Student: The target is a DUF4242 domain-containing protein from Polyangiaceae, possibly just one domain of it: MHIAFVVHVVKGLDPEELLSDETKRETQAVLMSMEDAAKMGFSASGVQVKPGQEACLIVVAKRDAPWIARALEQHDKVAGFQQVDVNIG

The starting binder is this nanobody: QLQLQESGPGLVKPSETLSLTCTVSGGSGSSAFLLLSWIRQPPGKGLEWIGHIFLGVNTYYNPSLENRVTISVDTSKNQFSLKLSSVTAADTAVYYCARANSISGGGLYYDYRGQGTLVTVSS

Modelled complex:
């Protein structure tokens, strides 16, 4: 089981800046802009992006989701996020 | 630590199907399968992206190859596969499987890659 985080960030933020190198290595997270995610076939209904913001996607295993949520809650350039269950397969 | 290993026939006849398997080991679980790619390097040339699979189901292929390529995942066997049909000598290359951790500007950032396997297309 995996969790997708749709993350609202300040405009111009590189998605790779959302997580430390340690967190990325330990969780094996996949990160991308929502524009790139859409090109890869991902869609999430109900996502509205306010002026001055962009959306990013983070995908991790469900067991690592609390760690990611804590990191996002503490990130000064994250305006908010929401979670969606995903299945591989 | 996560390891990727390509396997398959090293010699394929023209017009036949090239079939490769990437076996994923040394890691714990399905996150290794979130974003996987096949890439190749023809002799004397740079790396060429073949395609990738995201979340085990969303495929995207290099437009120059898309009519001949299929990428699939079998997480129950820890395997990720490439099939390339109707091969010619131009398909001779070292083939790599790779796991990506991010995308930026349409480019994939690989954090793990296999050793590569040479496939020669010859009569």
């Amino acid at each position: 089981m995996h969790i997708a985080f749709v993350v609202h960030v300040v405009k111009g933020l590189d998605p790779e800046e959302l997580l430390s190198d340690e967190t990325k290595r330990e969780t094996q997270a996949v990160l991308m802009s929502m524009e790139d995610a859409a090109k890869m076939g991902f869609s999430a209904s109900g996502v509205q992006v306010k002026p001055g913001q962009e959306a990013c996607l983070i995908v991790v295993a469900k067991r690592d989701a609390p760690w990611i949520a804590r990191a996002l809650e503490q990130h000064d350039k994250v305006a908010g996020f929401q979670q969606v269950d995903v299945n591989i397969g | 630590q996560l390891q990727l290993q390509e396997s398959g026939p090293g010699l394929v006849k023209p017009s036949e199907t090239l079939s490769l398997t990437c076996t994923v080991s040394g890691g714990s679980g399905s996150s290794a399968f979130l974003l996987l790619s096949w890439i190749r390097q023809p002799p004397g040339k740079g790396l060429e992206w073949i395609g990738h699979i995201f979340l085990g189901v969303n495929t995207y292929y290099n437009p120059s190859l898309e009519n001949r390529v299929t990428i699939s995942v079998d997480t129950s066997k820890n395997q990720f596969s490439l099939k390339l049909s109707s091969v010619t000598a131009a398909d001779t290359a070292v083939y790599y499987c790779a796991r990506a951790n991010s995308i930026s500007g349409g480019g994939l950032y690989y954090d793990y890659r296999g050793q590569g396997t040479l496939v020669t297309v010859s009569s």

Where do they meet?

Tutor: Numbering runs sequentially along each chain, with no antibody scheme. Binder L34 and L35 in CDR1, H52 and F54 in CDR2, and I103 in CDR3 cover a hydrophobic patch that includes target V30, M32, M40 and V59. Backbone hydrogen bonds join CDR3 to target strand residue L31 and CDR2 to target G89, while other polar contacts reach target H2, E16, Q28 and R63.

Nothing here is measured in a lab: structures and effects alike come from a prediction model. Each round edits the template, the best design so far.

Student: What does S30→F in CDR1 do?

Tutor: It is predicted to be deleterious. Serine hydrogen-bonds to target H2, and with phenylalanine the binder cannot be placed reliably. Added bulk or the missing hydroxyl may be responsible.

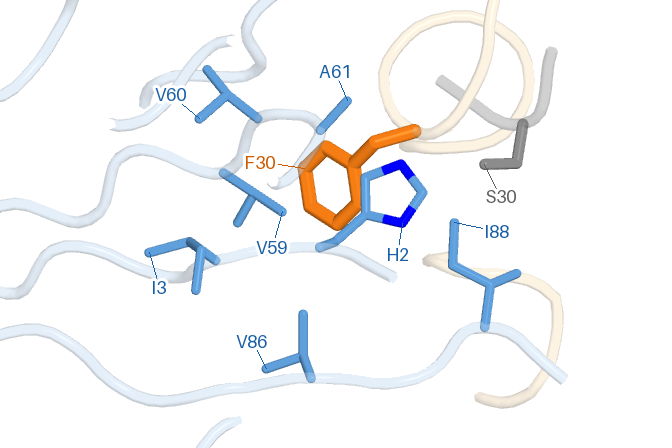
S30→F overlaid on the template's pose, with the old side chain gray, the new one orange, and target residues including H2, V59 and I88 blue. Here and below, any dashes link polar atoms that lie close in one sampled model; only those that persist from model to model count as bonds in the text.

Student: And N58→I in CDR2?

Tutor: That gives a poorer predicted binder. Asparagine only grazes target M40 and G41, and the variant's position is uncertain, so the contacts leave this unexplained.

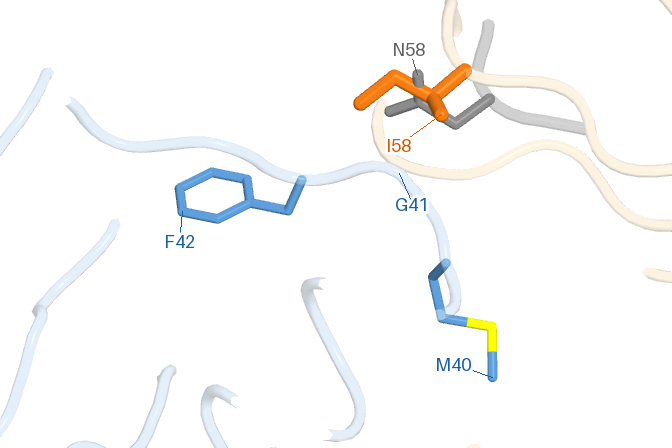
N58→I beside target M40, G41 and F42.

Student: How about S31→Q in CDR1?

Tutor: The prediction is deleterious. Serine hydrogen-bonds to target H2, whereas glutamine yields no dependable arrangement. Although still polar, it may be too long for that bond.

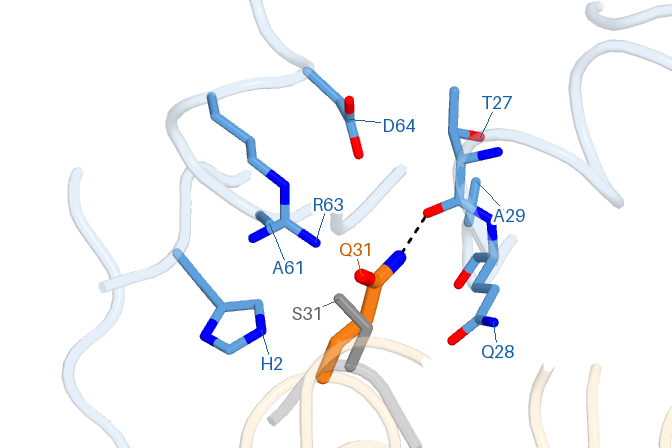
S31→Q with target H2, Q28 and R63.

Student: What happens with Y109→S in CDR3?

Tutor: It is predicted to be strongly beneficial and enters the template. Tyrosine merely brushes target helix residue E16, while serine hydrogen-bonds to it. The shorter side chain plausibly positions its hydroxyl better for the carboxylate, though shedding the ring could also help.

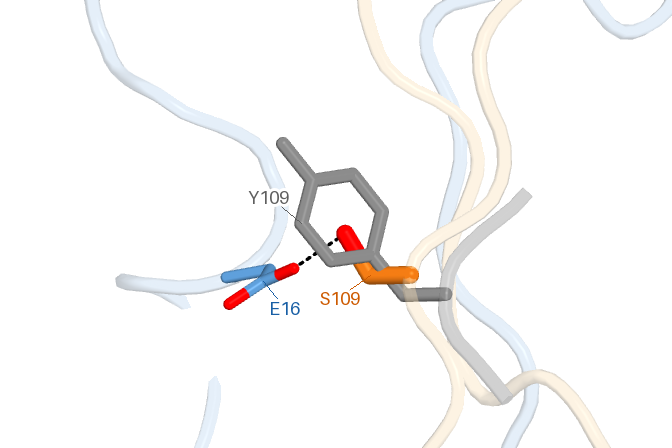
Y109→S beside target E16.

Student: And Y60→N in CDR2?

Tutor: This is a better predicted binder, so the template now carries Y109→S/Y60→N. Tyrosine rests against target M40, while asparagine only skims target K39 and M40. Less contact does not obviously explain a gain, but a smaller polar residue may suit this edge of the patch.

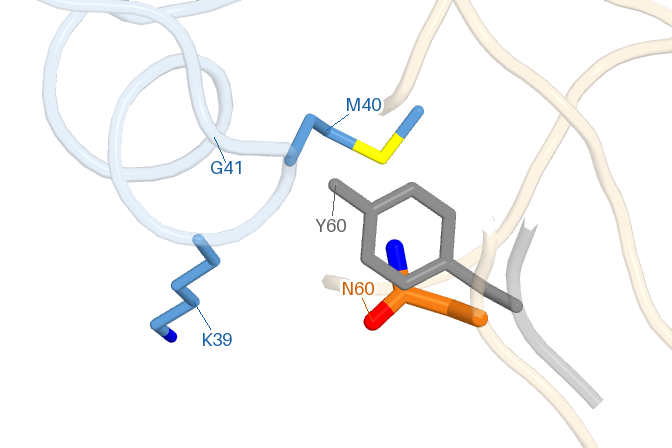
Y60→N near target K39, M40 and G41.

Student: What about F54→R in CDR2?

Tutor: It is predicted to be strongly deleterious. Phenylalanine lies against target M32 and M40, and arginine leaves the complex poorly defined. Methionines make good partners for an aromatic ring, but probably offer little to offset burying a charge.

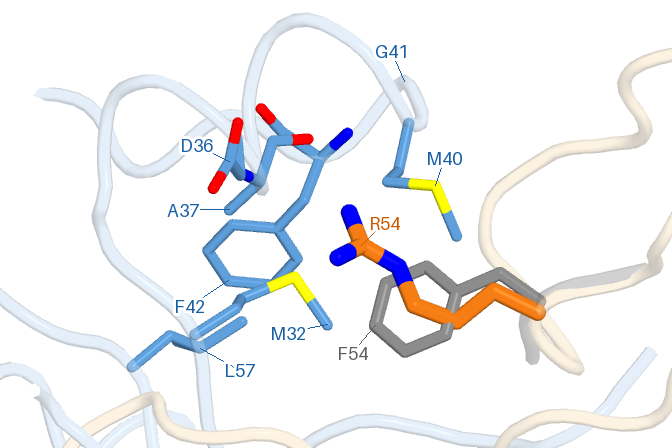
F54→R overlaid on the template's pose, near target M32, D36 and M40.

Student: How does N101→F in CDR3 fare?

Tutor: The result is a far poorer predicted binder. N101 pairs its backbone with that of target L31, and the variant has no trustworthy placement. Phenylalanine has the same backbone groups, so its bulk may disturb the loop shape that aligns them.

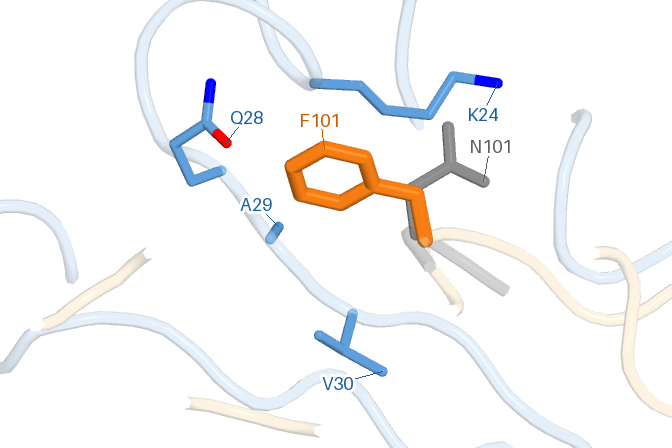
N101→F near target K24, Q28, A29 and V30.

Student: Back in CDR2, what does F54→V do?

Tutor: The predicted effect is strongly deleterious. Valine keeps target M40 and reaches F42, but loses M32. Binder S28 gains a backbone hydrogen bond to target Q28, and binder V57 meets target G41 and F42, without rescuing the design. Position 54 seems to need the ring's size or shape as well as hydrophobicity.

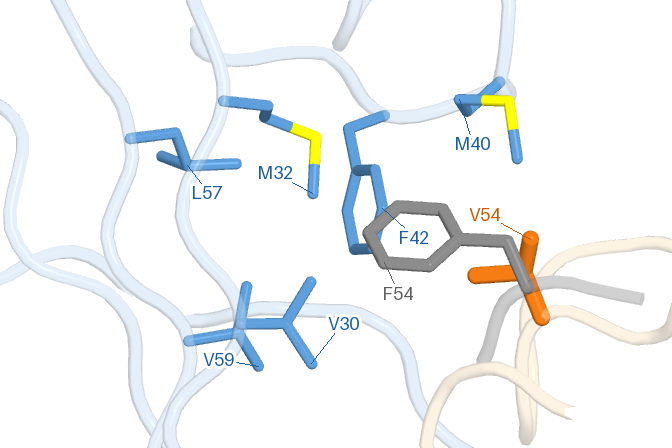
F54→V among target M32, M40, F42 and L57.

Student: And R99→I in CDR3?

Tutor: That is a much poorer predicted binder. Arginine lies along target Q28 and hydrogen-bonds to its backbone. The isoleucine side chain is shorter and cannot donate that bond, which may be why no clear binding arrangement emerges.

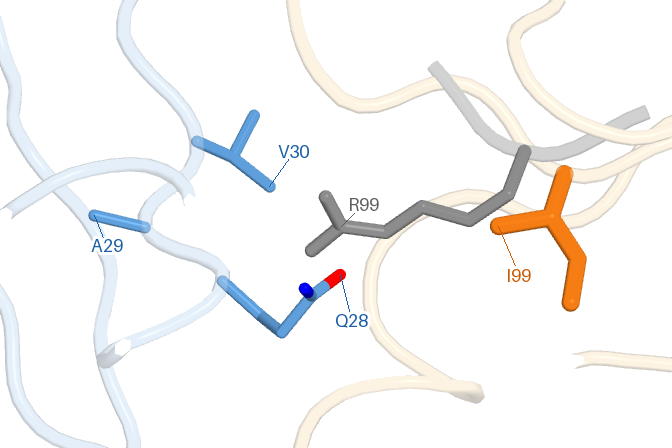
R99→I beside target Q28, A29 and V30.

Student: What comes of I103→V in the same loop?

Tutor: It is predicted to be beneficial and joins the template. Valine retains the backbone bond to target L31 and the contacts with M32 and D36, while giving up M40. Binder F54 now reaches target L57, and the backbone of binder G106 bonds to target D36, so a smaller side chain may let the loops settle better.

Binder S109 loses its bond to target E16, suggesting that this bond is dispensable here.

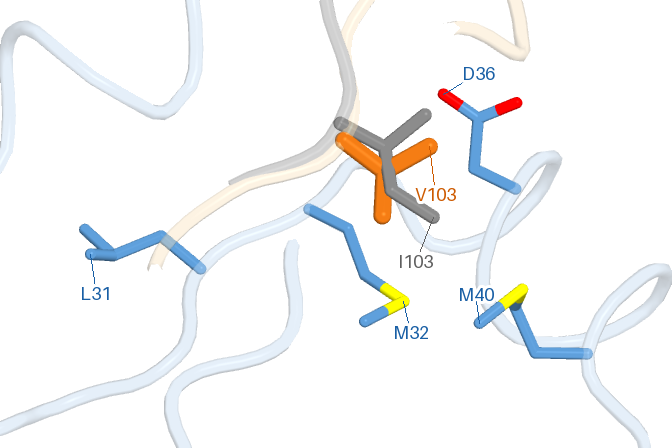
I103→V with target L31, M32, D36 and M40.

Student: What about R99→L in CDR3?

Tutor: Leucine is predicted to be strongly deleterious. Arginine's hold on target Q28 gives way to an uncertain complex. With both leucine and isoleucine faring badly, a nonpolar chain seems unable to replace its reach and hydrogen bonding.

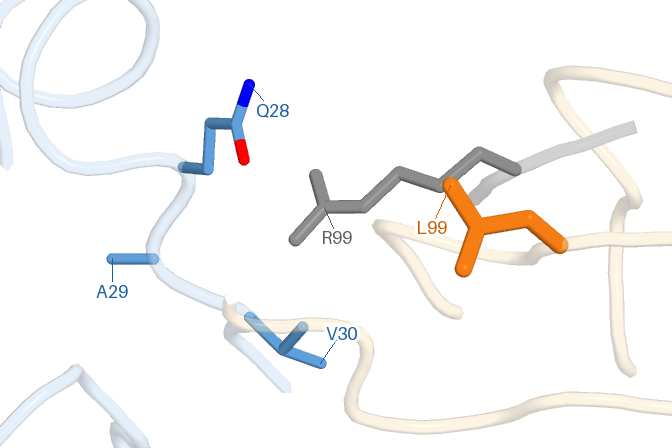
R99→L beside target Q28, A29 and V30.

Student: And L55→I in CDR2?

Tutor: It makes a far poorer predicted binder. Leucine's backbone bond to target G89 disappears, leaving isoleucine in faint contact with target H2 and I88. Binder S31 trades target H2 for the T27 backbone, and binder L34 and F54 lose target I88 and L57, respectively. New contacts from binder V57 to target G41 and binder N58 to the target M40 backbone do not compensate. Branching nearer the backbone may shift the whole fit.

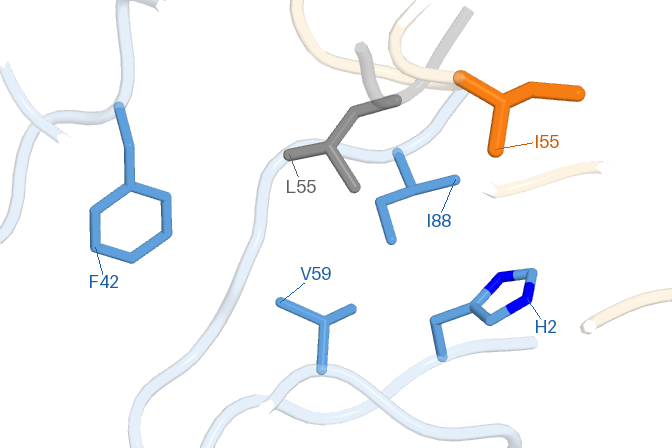
L55→I among target H2, F42, V59 and I88.

Student: How does V103→L in CDR3 compare?

Tutor: It is predicted to be deleterious. Leucine keeps the target L31 bond and D36 contact but exchanges M32 for M40, while binder F54 gains target V59. Isoleucine and leucine both reach M40 and both trail valine, which suggests a preference for the compact side chain.

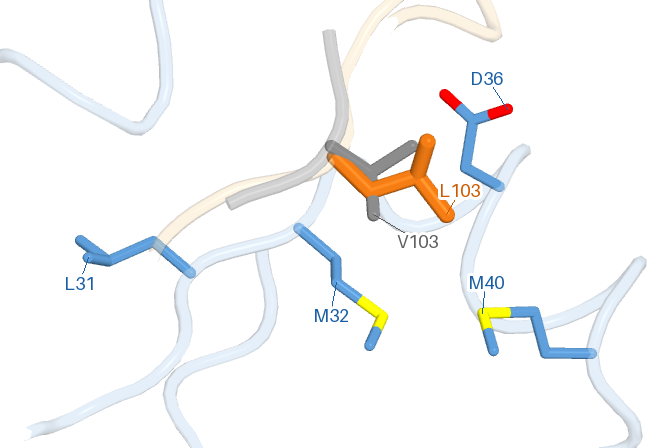
V103→L with target L31, M32, D36 and M40.

Student: What does G56→Q in CDR2 do?

Tutor: The prediction is neutral, so the template stays. Glycine hardly reaches target I88 and G89, whereas glutamine leans on I88. Binder V103 picks up target M40, and binder S109 regains target E16. However, binder L34, F54 and L55 lose their respective links to target I88, L57 and G89, so gains and losses may cancel.

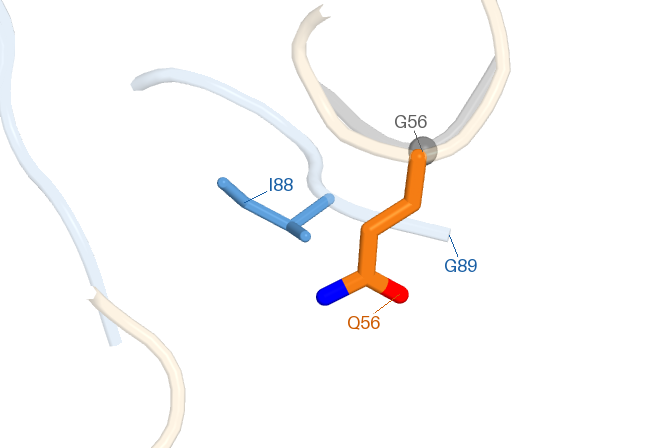
G56→Q beside target I88 and G89.

Student: And N58→V nearby?

Tutor: This is a poorer predicted binder. In the current template asparagine sits against target G41, while valine meets target I88 instead. The same links from binder L34, F54 and L55 vanish, though binder S30, S31 and L55 gain target H2, Q28 and V86, respectively. Since the previous round tolerates those losses, they cannot alone explain the outcome. Valine and isoleucine may both suit this loop less well than asparagine.

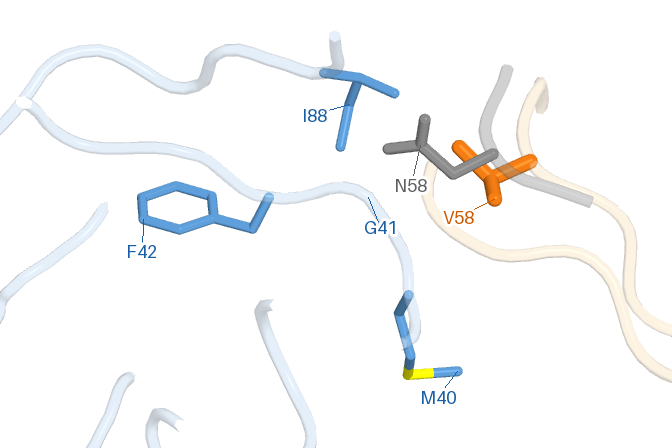
N58→V near target M40, G41, F42 and I88.

Student: What about G56→A in CDR2?

Tutor: It is predicted to be neutral and is not carried forward. Alanine makes fuller contact with target I88 than glycine, perhaps offsetting the lost backbone bonds from binder L55 to target G89 and binder G106 to target D36.

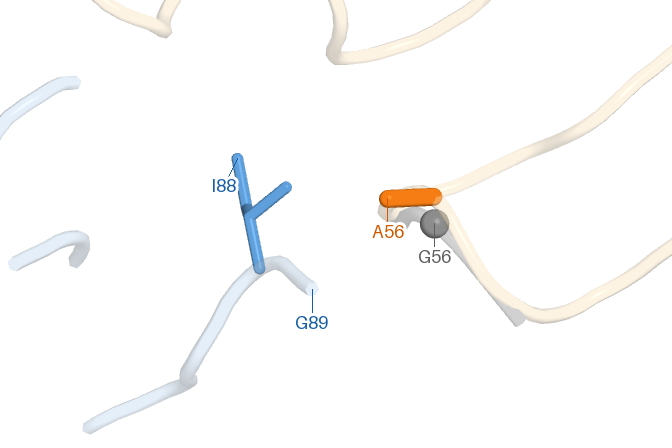
G56→A beside target I88 and G89.

Student: How does F54→R fare on the current template?

Tutor: Again it is predicted to be strongly deleterious. The ring now nestles against target L57 as well as M32 and M40, and the arginine variant has no reliable placement. This patch still appears unsuited to a charge.

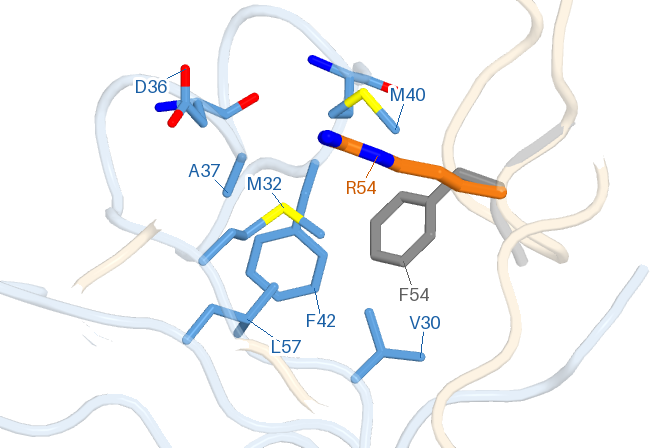
F54→R overlaid on the template's pose, near target M32, M40 and L57.

Student: And G107→R in CDR3?

Tutor: That is predicted to be neutral, and glycine stays. Neither residue touches the target consistently, which probably explains the tolerance. Binder S109 recovers its bond to target E16 with no evident benefit.

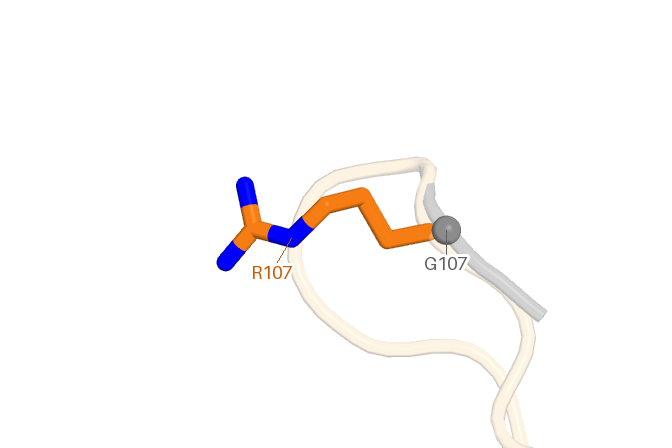
G107→R, with no target residue close enough to be drawn.

Student: Which design comes out best overall?

Tutor: The template carrying Y60→N/I103→V/Y109→S is a far better predicted binder than the start, with a confidently modelled interface: QLQLQESGPGLVKPSETLSLTCTVSGGSGSSAFLLLSWIRQPPGKGLEWIGHIFLGVNTNYNPSLENRVTISVDTSKNQFSLKLSSVTAADTAVYYCARANSVSGGGLSYDYRGQGTLVTVSS

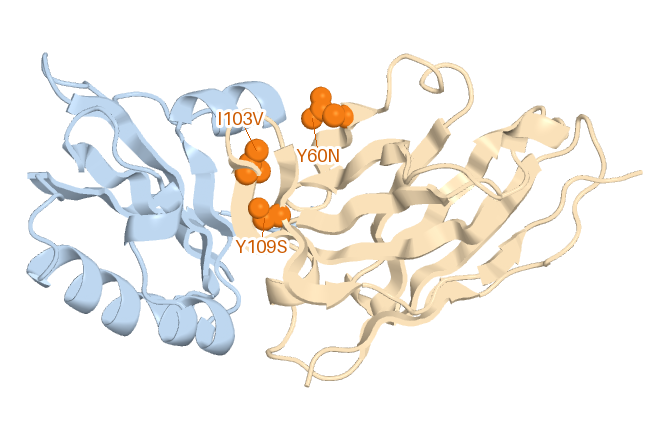
The whole final complex, with the target pale blue, the binder pale orange and the side chains of Y60→N/I103→V/Y109→S as orange spheres.

Student: So what does this target want from a binder?

Tutor: The predictions favor hydrophobic cover for the patch around target M32 and M40, with aromatic F54 and compact V103 on the binder. Binder L34, L35 and H52 also cover it, although no edit tests them.

Around that core, they favor binder R99 reaching the target Q28 backbone, a small S31 bonding to target H2, and binder N101 and V103 pairing with target L31. On the binder, they also prefer leucine at 55, asparagine at 58, and smaller polar residues over tyrosine at 60 and 109, while 56 and 107 tolerate the edits tried.

They argue most strongly against arginine or valine at binder position 54, isoleucine at 55, aliphatic replacements at 99 and phenylalanine at 101. Phenylalanine at 30, glutamine at 31, branched nonpolar residues at 58 and leucine at 103 are also disfavored.